Side-chain changes in a minibinder designed against PilT

The target was the twitching motility protein PilT from Steroidobacteraceae, possibly a single domain of it.

Target sequence: MLDTNIVLDWLVFEDARLSELQRAWDEQRLELITHVPALEELRRVLTYPQFKLSEGEQRVVLEIYGSRVRVTPLPDGVTMERLGMPTGFPRCKDCDDDHFLALAYHHHADAIVSKDRAVLDLAKRARKFGVTVLSPLQLAARLSEAKV

Starting minibinder sequence: SMSPRGQRLARRLRAAIRRTERRVRRMDERADPEAYRRARIALSLLRMSLEILTRSPAGEAMLDDNEEVLERALAQ

Folding the sequences together gives this model.
């Protein structure tokens, strides 16, 4: 799973730190999952004035990302407000990325990728629940290692 | 398969991509970091637009709805 800032770095900015991600994608070595709240967050962030993207350009980014991800449903019987997280599951107090952590847990994602320090600081606690949190550099190392 | 209109658009996008790649290669990021970043973003958008167009007939229709945006990018 990719948080919103990683998606922007990958698709809009072509950040060199994500070149291993792009290569793994081109080689069909990745499965990307997301959910509707994450897509809505991306749609909203793409409208921010600092990116200077027209509406058409925003739709191009959303179309490309949407074609590369599988949209997973929320767990059965759980509203968006209540995802049924286990006792002691880590929360990101000062960021809006709790939904990425919850999605990764419920869908057994191999990793969530973030550059947000608040999310990265939860990595040890998240691992106890089977959720792996990676920085862009850690992702690149993992993708290079798996190729060998 | 692409229509004749779609094939012409693909050729224009490929030409714009090559033109923008050459422009980026000649730029000095240190001299004007903002202009360099904007050129890189424009290149990314052109590449993504070509991918949409070549992927399916639905992609051609999506780009037709955004023709104004594509003409701006192709004019650079």
């Amino acid at each position: 799973m990719l948080d919103t800032n990683i998606v922007l770095d990958w698709l809009v900015f072509e950040d060199a730190r994500l070149s291993e991600l792009q290569r793994a994608w081109d080689e069909q070595r990745l499965e990307l999952i997301t959910h509707v709240p994450a897509l809505e967050e991306l749609r909203r962030v793409l409208t921010y004035p600092q990116f200077k993207l027209s509406e058409g350009e925003q739709r191009v980014v959303l179309e490309i990302y949407g074609s590369r991800v599988r949209v997973t449903p929320l767990p059965d019987g759980v509203t968006m407000e209540r995802l049924g997280m286990p006792t002691g599951f880590p929360r990101c107090k000062d960021c809006d990325d709790d939904h990425f952590l919850a999605l990764a847990y419920h869908h057994h994602a191999d990793a969530i990728v973030s550059k947000d320090r608040a999310v990265l600081d939860l990595a040890k606690r998240a691992r106890k629940f089977g959720v792996t949190v990676l920085s862009p550099l850690q992702l690149a190392a993992r993708l290079s290692e798996a190729k060998v | 398969s692409m229509s004749p209109r779609g094939q012409r658009l693909a050729r224009r996008l490929r030409a714009a991509i090559r033109r923008t790649e050459r422009r980026v290669r000649r730029m000095d990021e240190r001299a004007d970091p903002e202009a360099y970043r904007r050129a890189r973003i424009a290149l990314s958008l052109l590449r993504m637009s070509l991918e949409i167009l070549t992927r399916s007939p639905a992609g051609e229709a999506m780009l037709d709805d955004n023709e104004e945006v594509l003409e701006r990018a192709l004019a650079q």

All structures and effects described here come from computational prediction rather than measurement, and real binding may differ.

The first trial, S44T/E51R/I52V, made the modelled interaction far weaker, and the binder could no longer be placed reliably. In the parent, S44 hydrogen-bonded to the target's V12 backbone and E14, E51 formed a salt bridge with target R68, and I52 lay against target V60, E63 and I64. Arginine at 51 would face a like charge, and valine at 52 would fill less space, but no single change could be blamed.

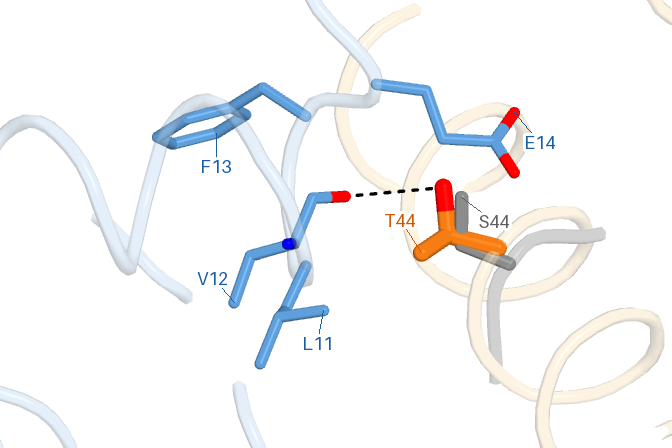
S44T near target L11, V12, F13 and E14, with the old side chain in gray, the new one in orange and target residues in blue. In every panel, a dashed line is a polar contact in that particular model; only those that persist from model to model count as bonds in the text.

In the second trial, R37E/S44V was predicted to impair binding severely, again leaving no dependable placement. Binder R37 had only grazed target F13, whereas S44 had made hydrogen bonds that a valine side chain cannot form. Valine also branches close to the backbone, like threonine, and both may fit this position poorly.

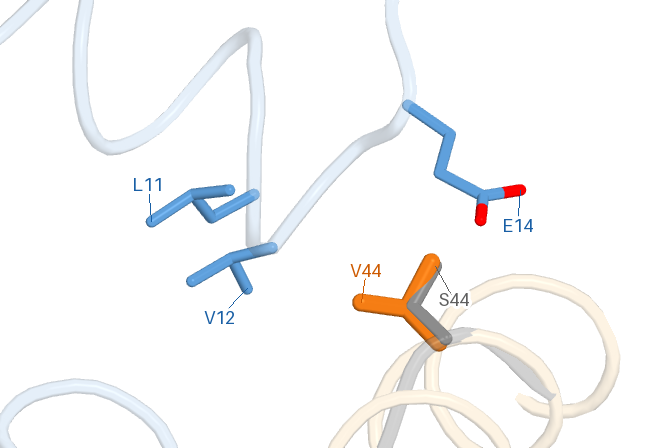
S44V near target L11, V12 and E14, with the variant laid onto the parent's pose.

R37K/R40N/E51Y, the third trial, also greatly weakened the modelled interaction, and its position on the target was uncertain. Binder R40 had formed a salt bridge with target E14 and a hydrogen bond to its backbone. Asparagine is shorter and neutral, as tyrosine is uncharged, so the charge pairs with target E14 and R68 were removed together, a plausible cause of the loss.

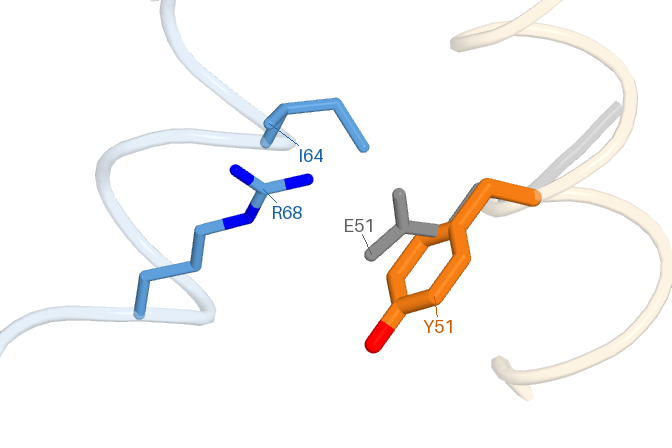
E51Y near target I64 and R68, with the variant laid onto the parent's pose.

With E34D/S49L/E51K in the fourth trial, predicted binding fell sharply and no trustworthy complex emerged. Lysine at 51 put a positive charge where glutamate had paired with target R68. The shorter aspartate at 34 may have reached target K52 less easily, and leucine added bulk where S49 had only brushed target V60.

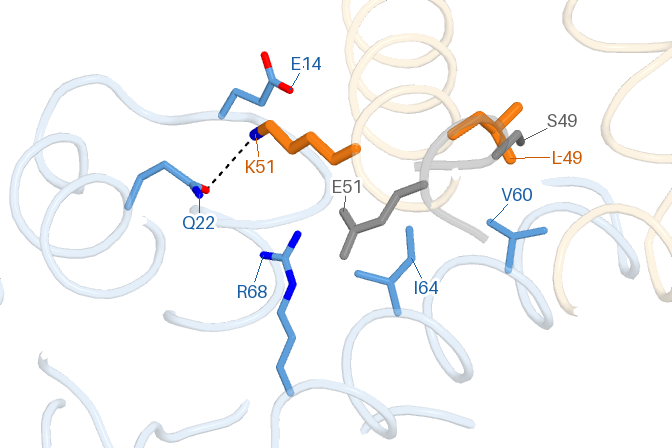
E51K and S49L with target E14, Q22, V60, I64 and R68.

The fifth trial, E34L/R37K, left the modelled interaction about as strong as the parent's. The salt bridge from position 34 to target K52 disappeared, and binder R38 came near that like-charged lysine, while the new K37 settled against target F13. The bridge therefore seemed dispensable, and lysine at 37 an unlikely cause of the third trial's loss. The parent was retained.

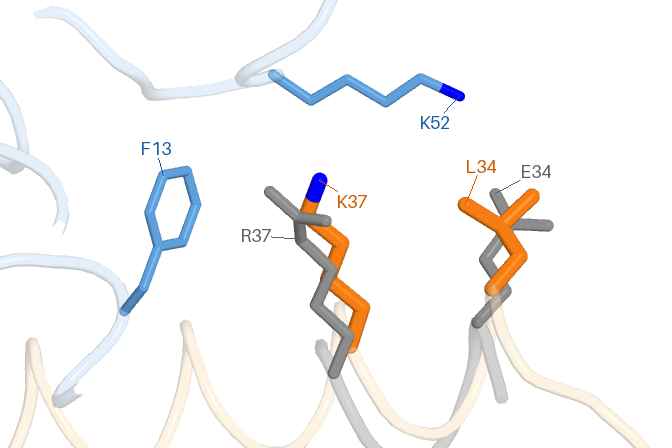
R37K and E34L with target F13 and K52.

D65E/V69I made little difference to predicted binding in the sixth trial and was not kept. Both changes were conservative ones in the binder's third helix. E65 skimmed target R59 as aspartate had, and I69 rested against target G56 and E57 as valine had. The bridge from binder E34 to target K52 again vanished without evident cost.

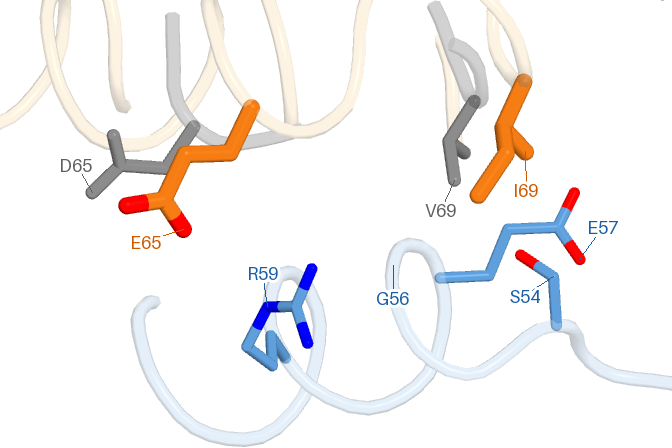
V69I and D65E with target S54, G56, E57 and R59.

In the seventh trial, L45N/E51D made the modelled interaction much weaker, with no reliable binding arrangement. Binder L45 had lain against target E57, and asparagine offered less nonpolar surface there. Aspartate preserved the charge at 51 but may have been too short both to cover target I64 and to reach target R68.

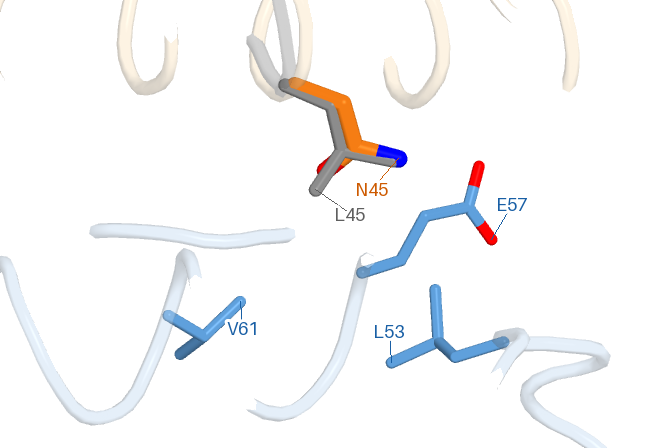
L45N near target L53, E57 and V61, with the variant laid onto the parent's pose.

The eighth trial, R37L/I41T, was predicted to impair binding. Binder I41 had covered target V12 and F13. Threonine stayed against V12 and hydrogen-bonded to its backbone, leaving F13 to the new L37. Binder S44 traded its hydrogen bonds to target V12 and E14 for one to the L11 backbone, and binder R72 gained a salt bridge with target E57 while E34 lost its own. The new polar contacts apparently did not repay those losses and the reduced nonpolar cover at 41.

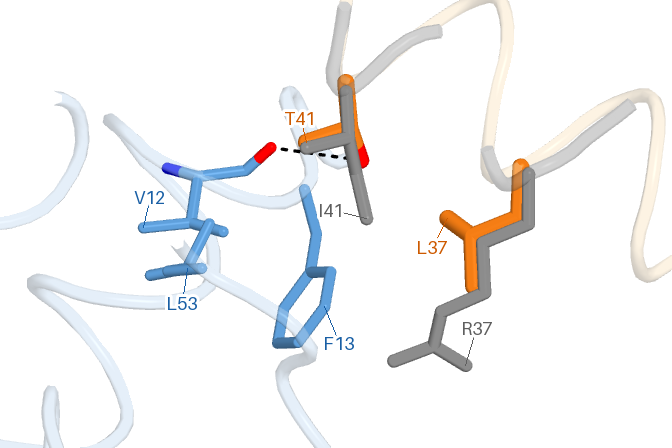
I41T and R37L with target V12, F13 and L53.

S49D/D65W, the ninth trial, brought a large drop in predicted binding, and the binder found no convincing position. The original residues had made only glancing contact, S49 with target V60 and D65 with target R59, so lost contacts explained little. A charge beside nonpolar V60, or a bulky ring beside R59, may have been hard to accommodate.

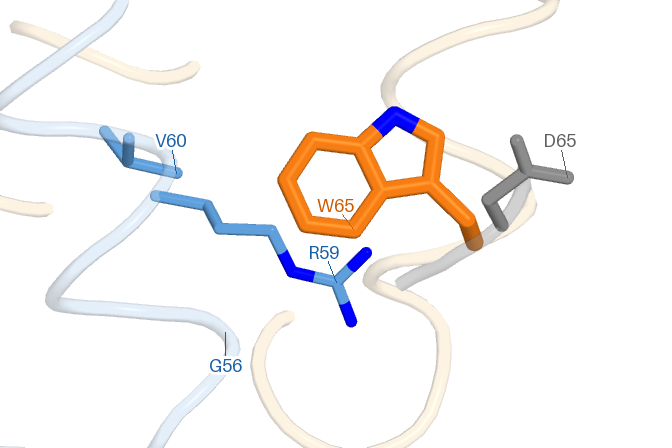
D65W with target G56, R59 and V60.

In the tenth trial, S44N/L45W strengthened the modelled interaction, and the variant became the parent. Where leucine had lain against target E57, tryptophan spread across target L53, E57, V60 and V61, suggesting that this largely nonpolar patch had been underfilled. N44 hydrogen-bonded to the target's L11 backbone, replacing serine's bonds to V12 and E14. Binder R37 and E68 gained hydrogen bonds to the target's F13 backbone and S54, respectively. The gain came despite the loss of the binder's E34 and R47 salt bridges and of I41's contact with target V12, and it could not be divided between the two changes.

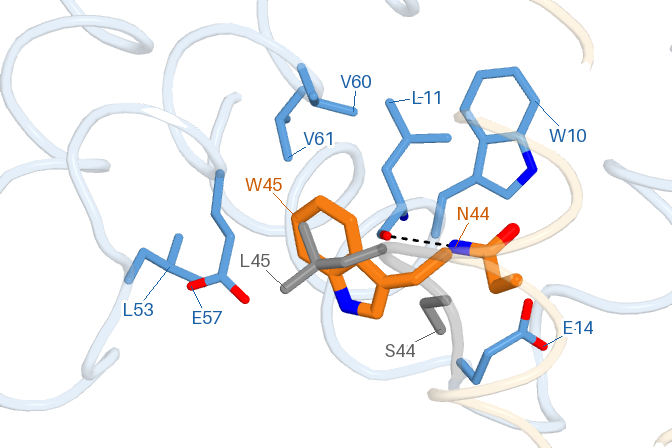
L45W and S44N with target W10, L11, E14, L53, E57, V60 and V61.

Against this new parent, G6A/R37Q/I41R was predicted to impair binding greatly in the eleventh trial. Position 6 lay away from the target, and Q37 preserved the hydrogen bond to the target's F13 backbone. R41 stayed against F13 and bonded to that backbone too. Although the third helix gained polar contacts, binder W45 lost target V61, and binder M48 and I52 lost target V60. This loosening of the nonpolar centre may have accounted for the decline.

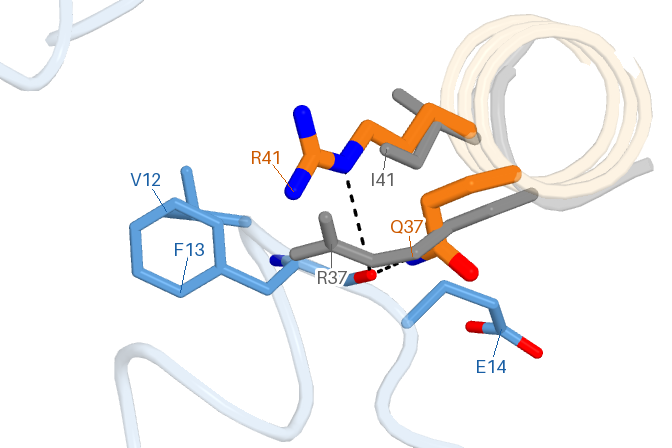
I41R and R37Q with target V12, F13 and E14.

The twelfth trial, I41R/A58N, likewise left the modelled interaction far weaker. Arginine only grazed target V12 and F13, where isoleucine had sat firmly against F13, and N58 made no lasting contact. Binder S56 gained a hydrogen bond to target E63, but R37 lost its bond to the target's F13 backbone, R40 its packing against target E14, and M62 its contact with target V60. In this parent, arginine at 41 seemed to unsettle the interface.

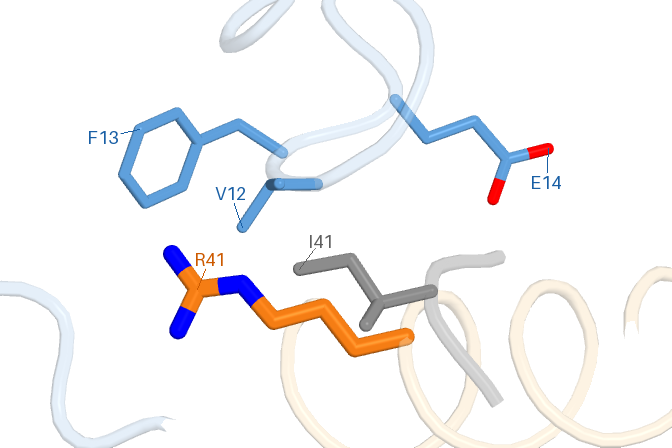
I41R with target V12, F13 and E14.

A58N/G59A/N66L improved predicted binding in the thirteenth trial and was carried forward as the parent. This time N58 lay against target E63 and hydrogen-bonded to it, as did binder S56 in the preceding loop. L66 gave up asparagine's contacts with target G56 and R59 and only brushed V60, while binder D65 moved against G56 and R59. Binder M48 and V69 lost some packing. A59 made no steady contact, though alanine favors a helix more than glycine does. Since N58 had not engaged E63 in the previous trial, the changes may have worked jointly by reseating the third helix.

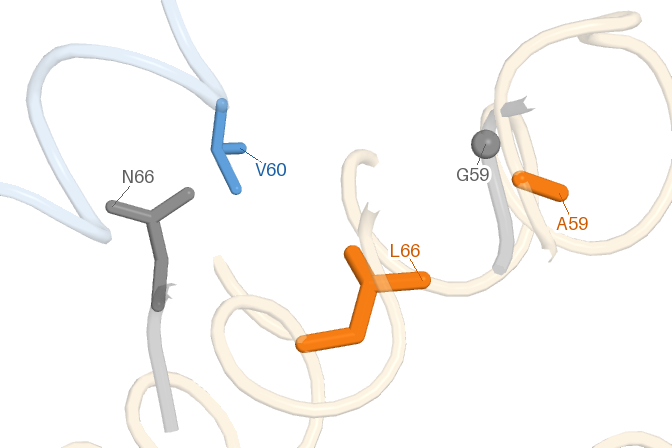
N66L and G59A with target V60, with the old binder laid onto the new pose.

In the fourteenth trial, R37Q/A42K had no appreciable effect on the modelled interaction and was set aside. Q37 hydrogen-bonded to the backbone of target F13 and E14, where arginine had made only light contact, and binder I41 gained contact with E14. K42 stayed clear of the target. Extra hydrogen bonds at this edge evidently added little.

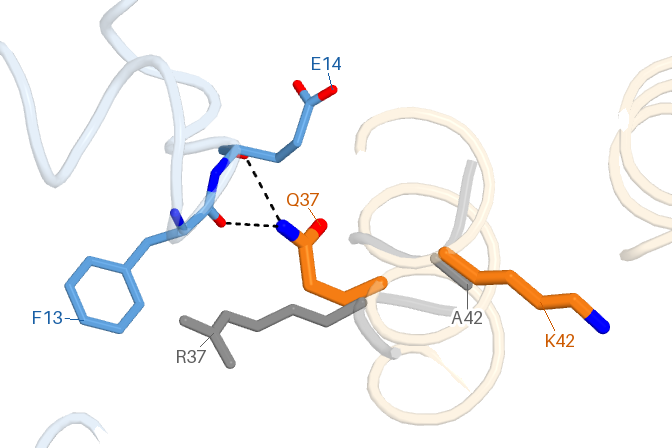
R37Q and A42K with target F13 and E14.

Predicted binding was far poorer with P4R/A10D/S49I, the fifteenth trial, and the binder shifted on the target. Unlike serine in the parent, I49 pressed against target I64. Binder W45 left target L53 and reached I64, N44 lost its bond to the target's L11 backbone, and E51 came off I64. Added bulk at 49 may have displaced the second helix, although the changes at 4 and 10, which made no steady target contact, could have disturbed the binder's fold.

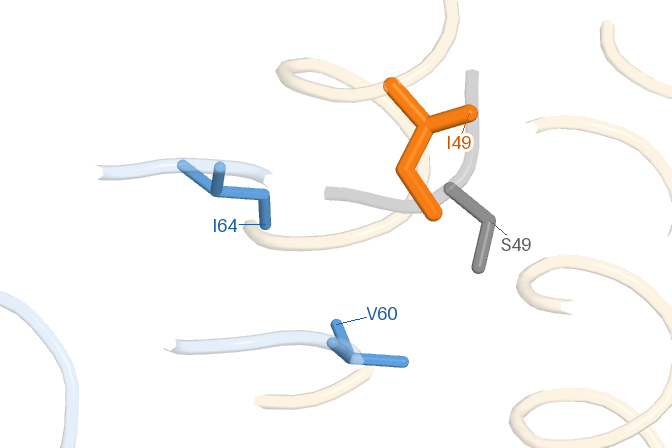
S49I with target V60 and I64, with the old binder laid onto the new pose.

The sixteenth trial, I41R/R47Q, left predicted binding essentially unchanged, and the parent stood. R41 lightly touched target V12, F13 and E14 in place of isoleucine's packing against F13. Position 47 had no steady contact before or after, and binder V69 regained target G56. The earlier losses with I41R therefore seemed to depend on the parent or the accompanying changes.

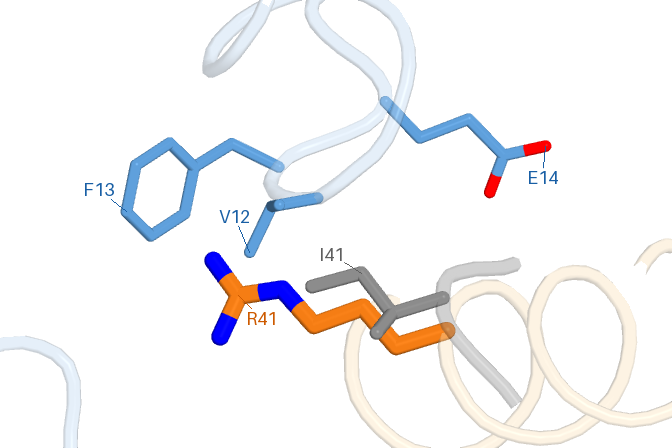
I41R with target V12, F13 and E14.

With I41R/T54R in the seventeenth trial, the modelled interaction was again neither stronger nor weaker. R41 made the same glancing contacts, position 54 remained off the target, and binder V69 again met target G56. A better anchored third helix may have made this parent less reliant on I41, but arginine offered no advantage and the variant was not kept.

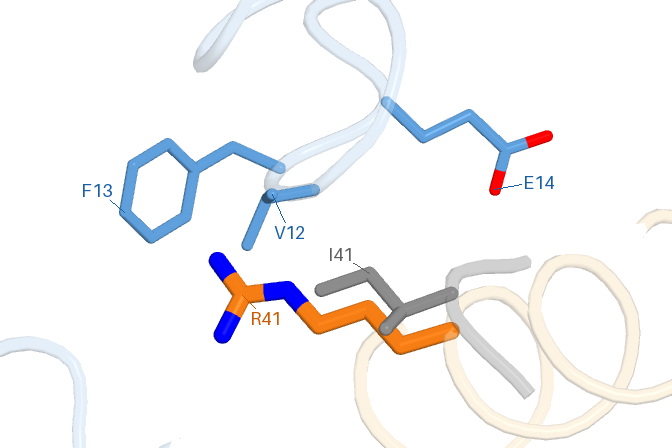
I41R with target V12, F13 and E14.

The best design overall was that of the thirteenth trial, carrying S44N/L45W/A58N/G59A/N66L. It was predicted to bind far better than the starting design, through a confidently modelled interface.

Final minibinder sequence: SMSPRGQRLARRLRAAIRRTERRVRRMDERADPEAYRRARIALNWLRMSLEILTRSPNAEAMLDDLEEVLERALAQ

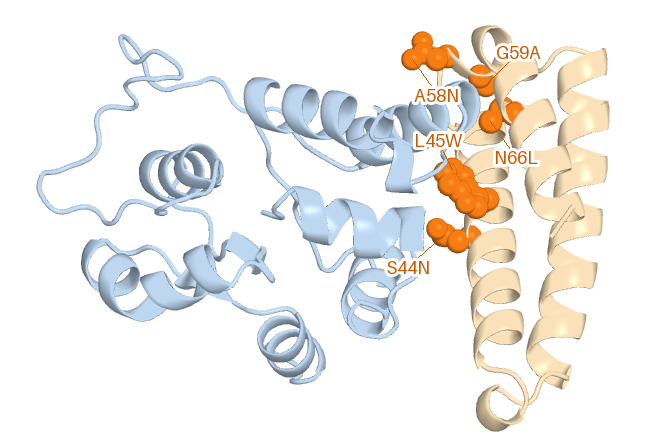
The final complex, with the target in pale blue, the binder in pale orange and side chains that differ from the start as orange spheres.

The predictions favored a nonpolar centre on the binder's second helix, with a large aromatic residue at 45 covering target L53, E57, V60 and V61. Beside it, M48 covered target L11 and I64, I52 covered target V60, E63 and I64, and M62 added cover over V60 from the third helix. Isoleucine suited position 41, against target F13, although the final design tolerated arginine there.

Around this centre, the predictions favored complementary polar groups. Binder R40 paired with target E14, E51 with R68, D65 with R59, and R72 with E57. Asparagine at 44 bonded to the target's L11 backbone, binder S56 and N58 to target E63, and binder E68 to target S54 and G56. Positions 34, 37, 42, 47 and 54 were more forgiving.

The predictions argued against replacing glutamate at 51, placing threonine or valine at 44, putting a small polar residue at 41 or 45, and adding bulk or charge at 49. Each of these was tried only alongside other changes, so the cautions are inferences. Overall, the models favored new polar contacts only where the nonpolar centre stayed well seated.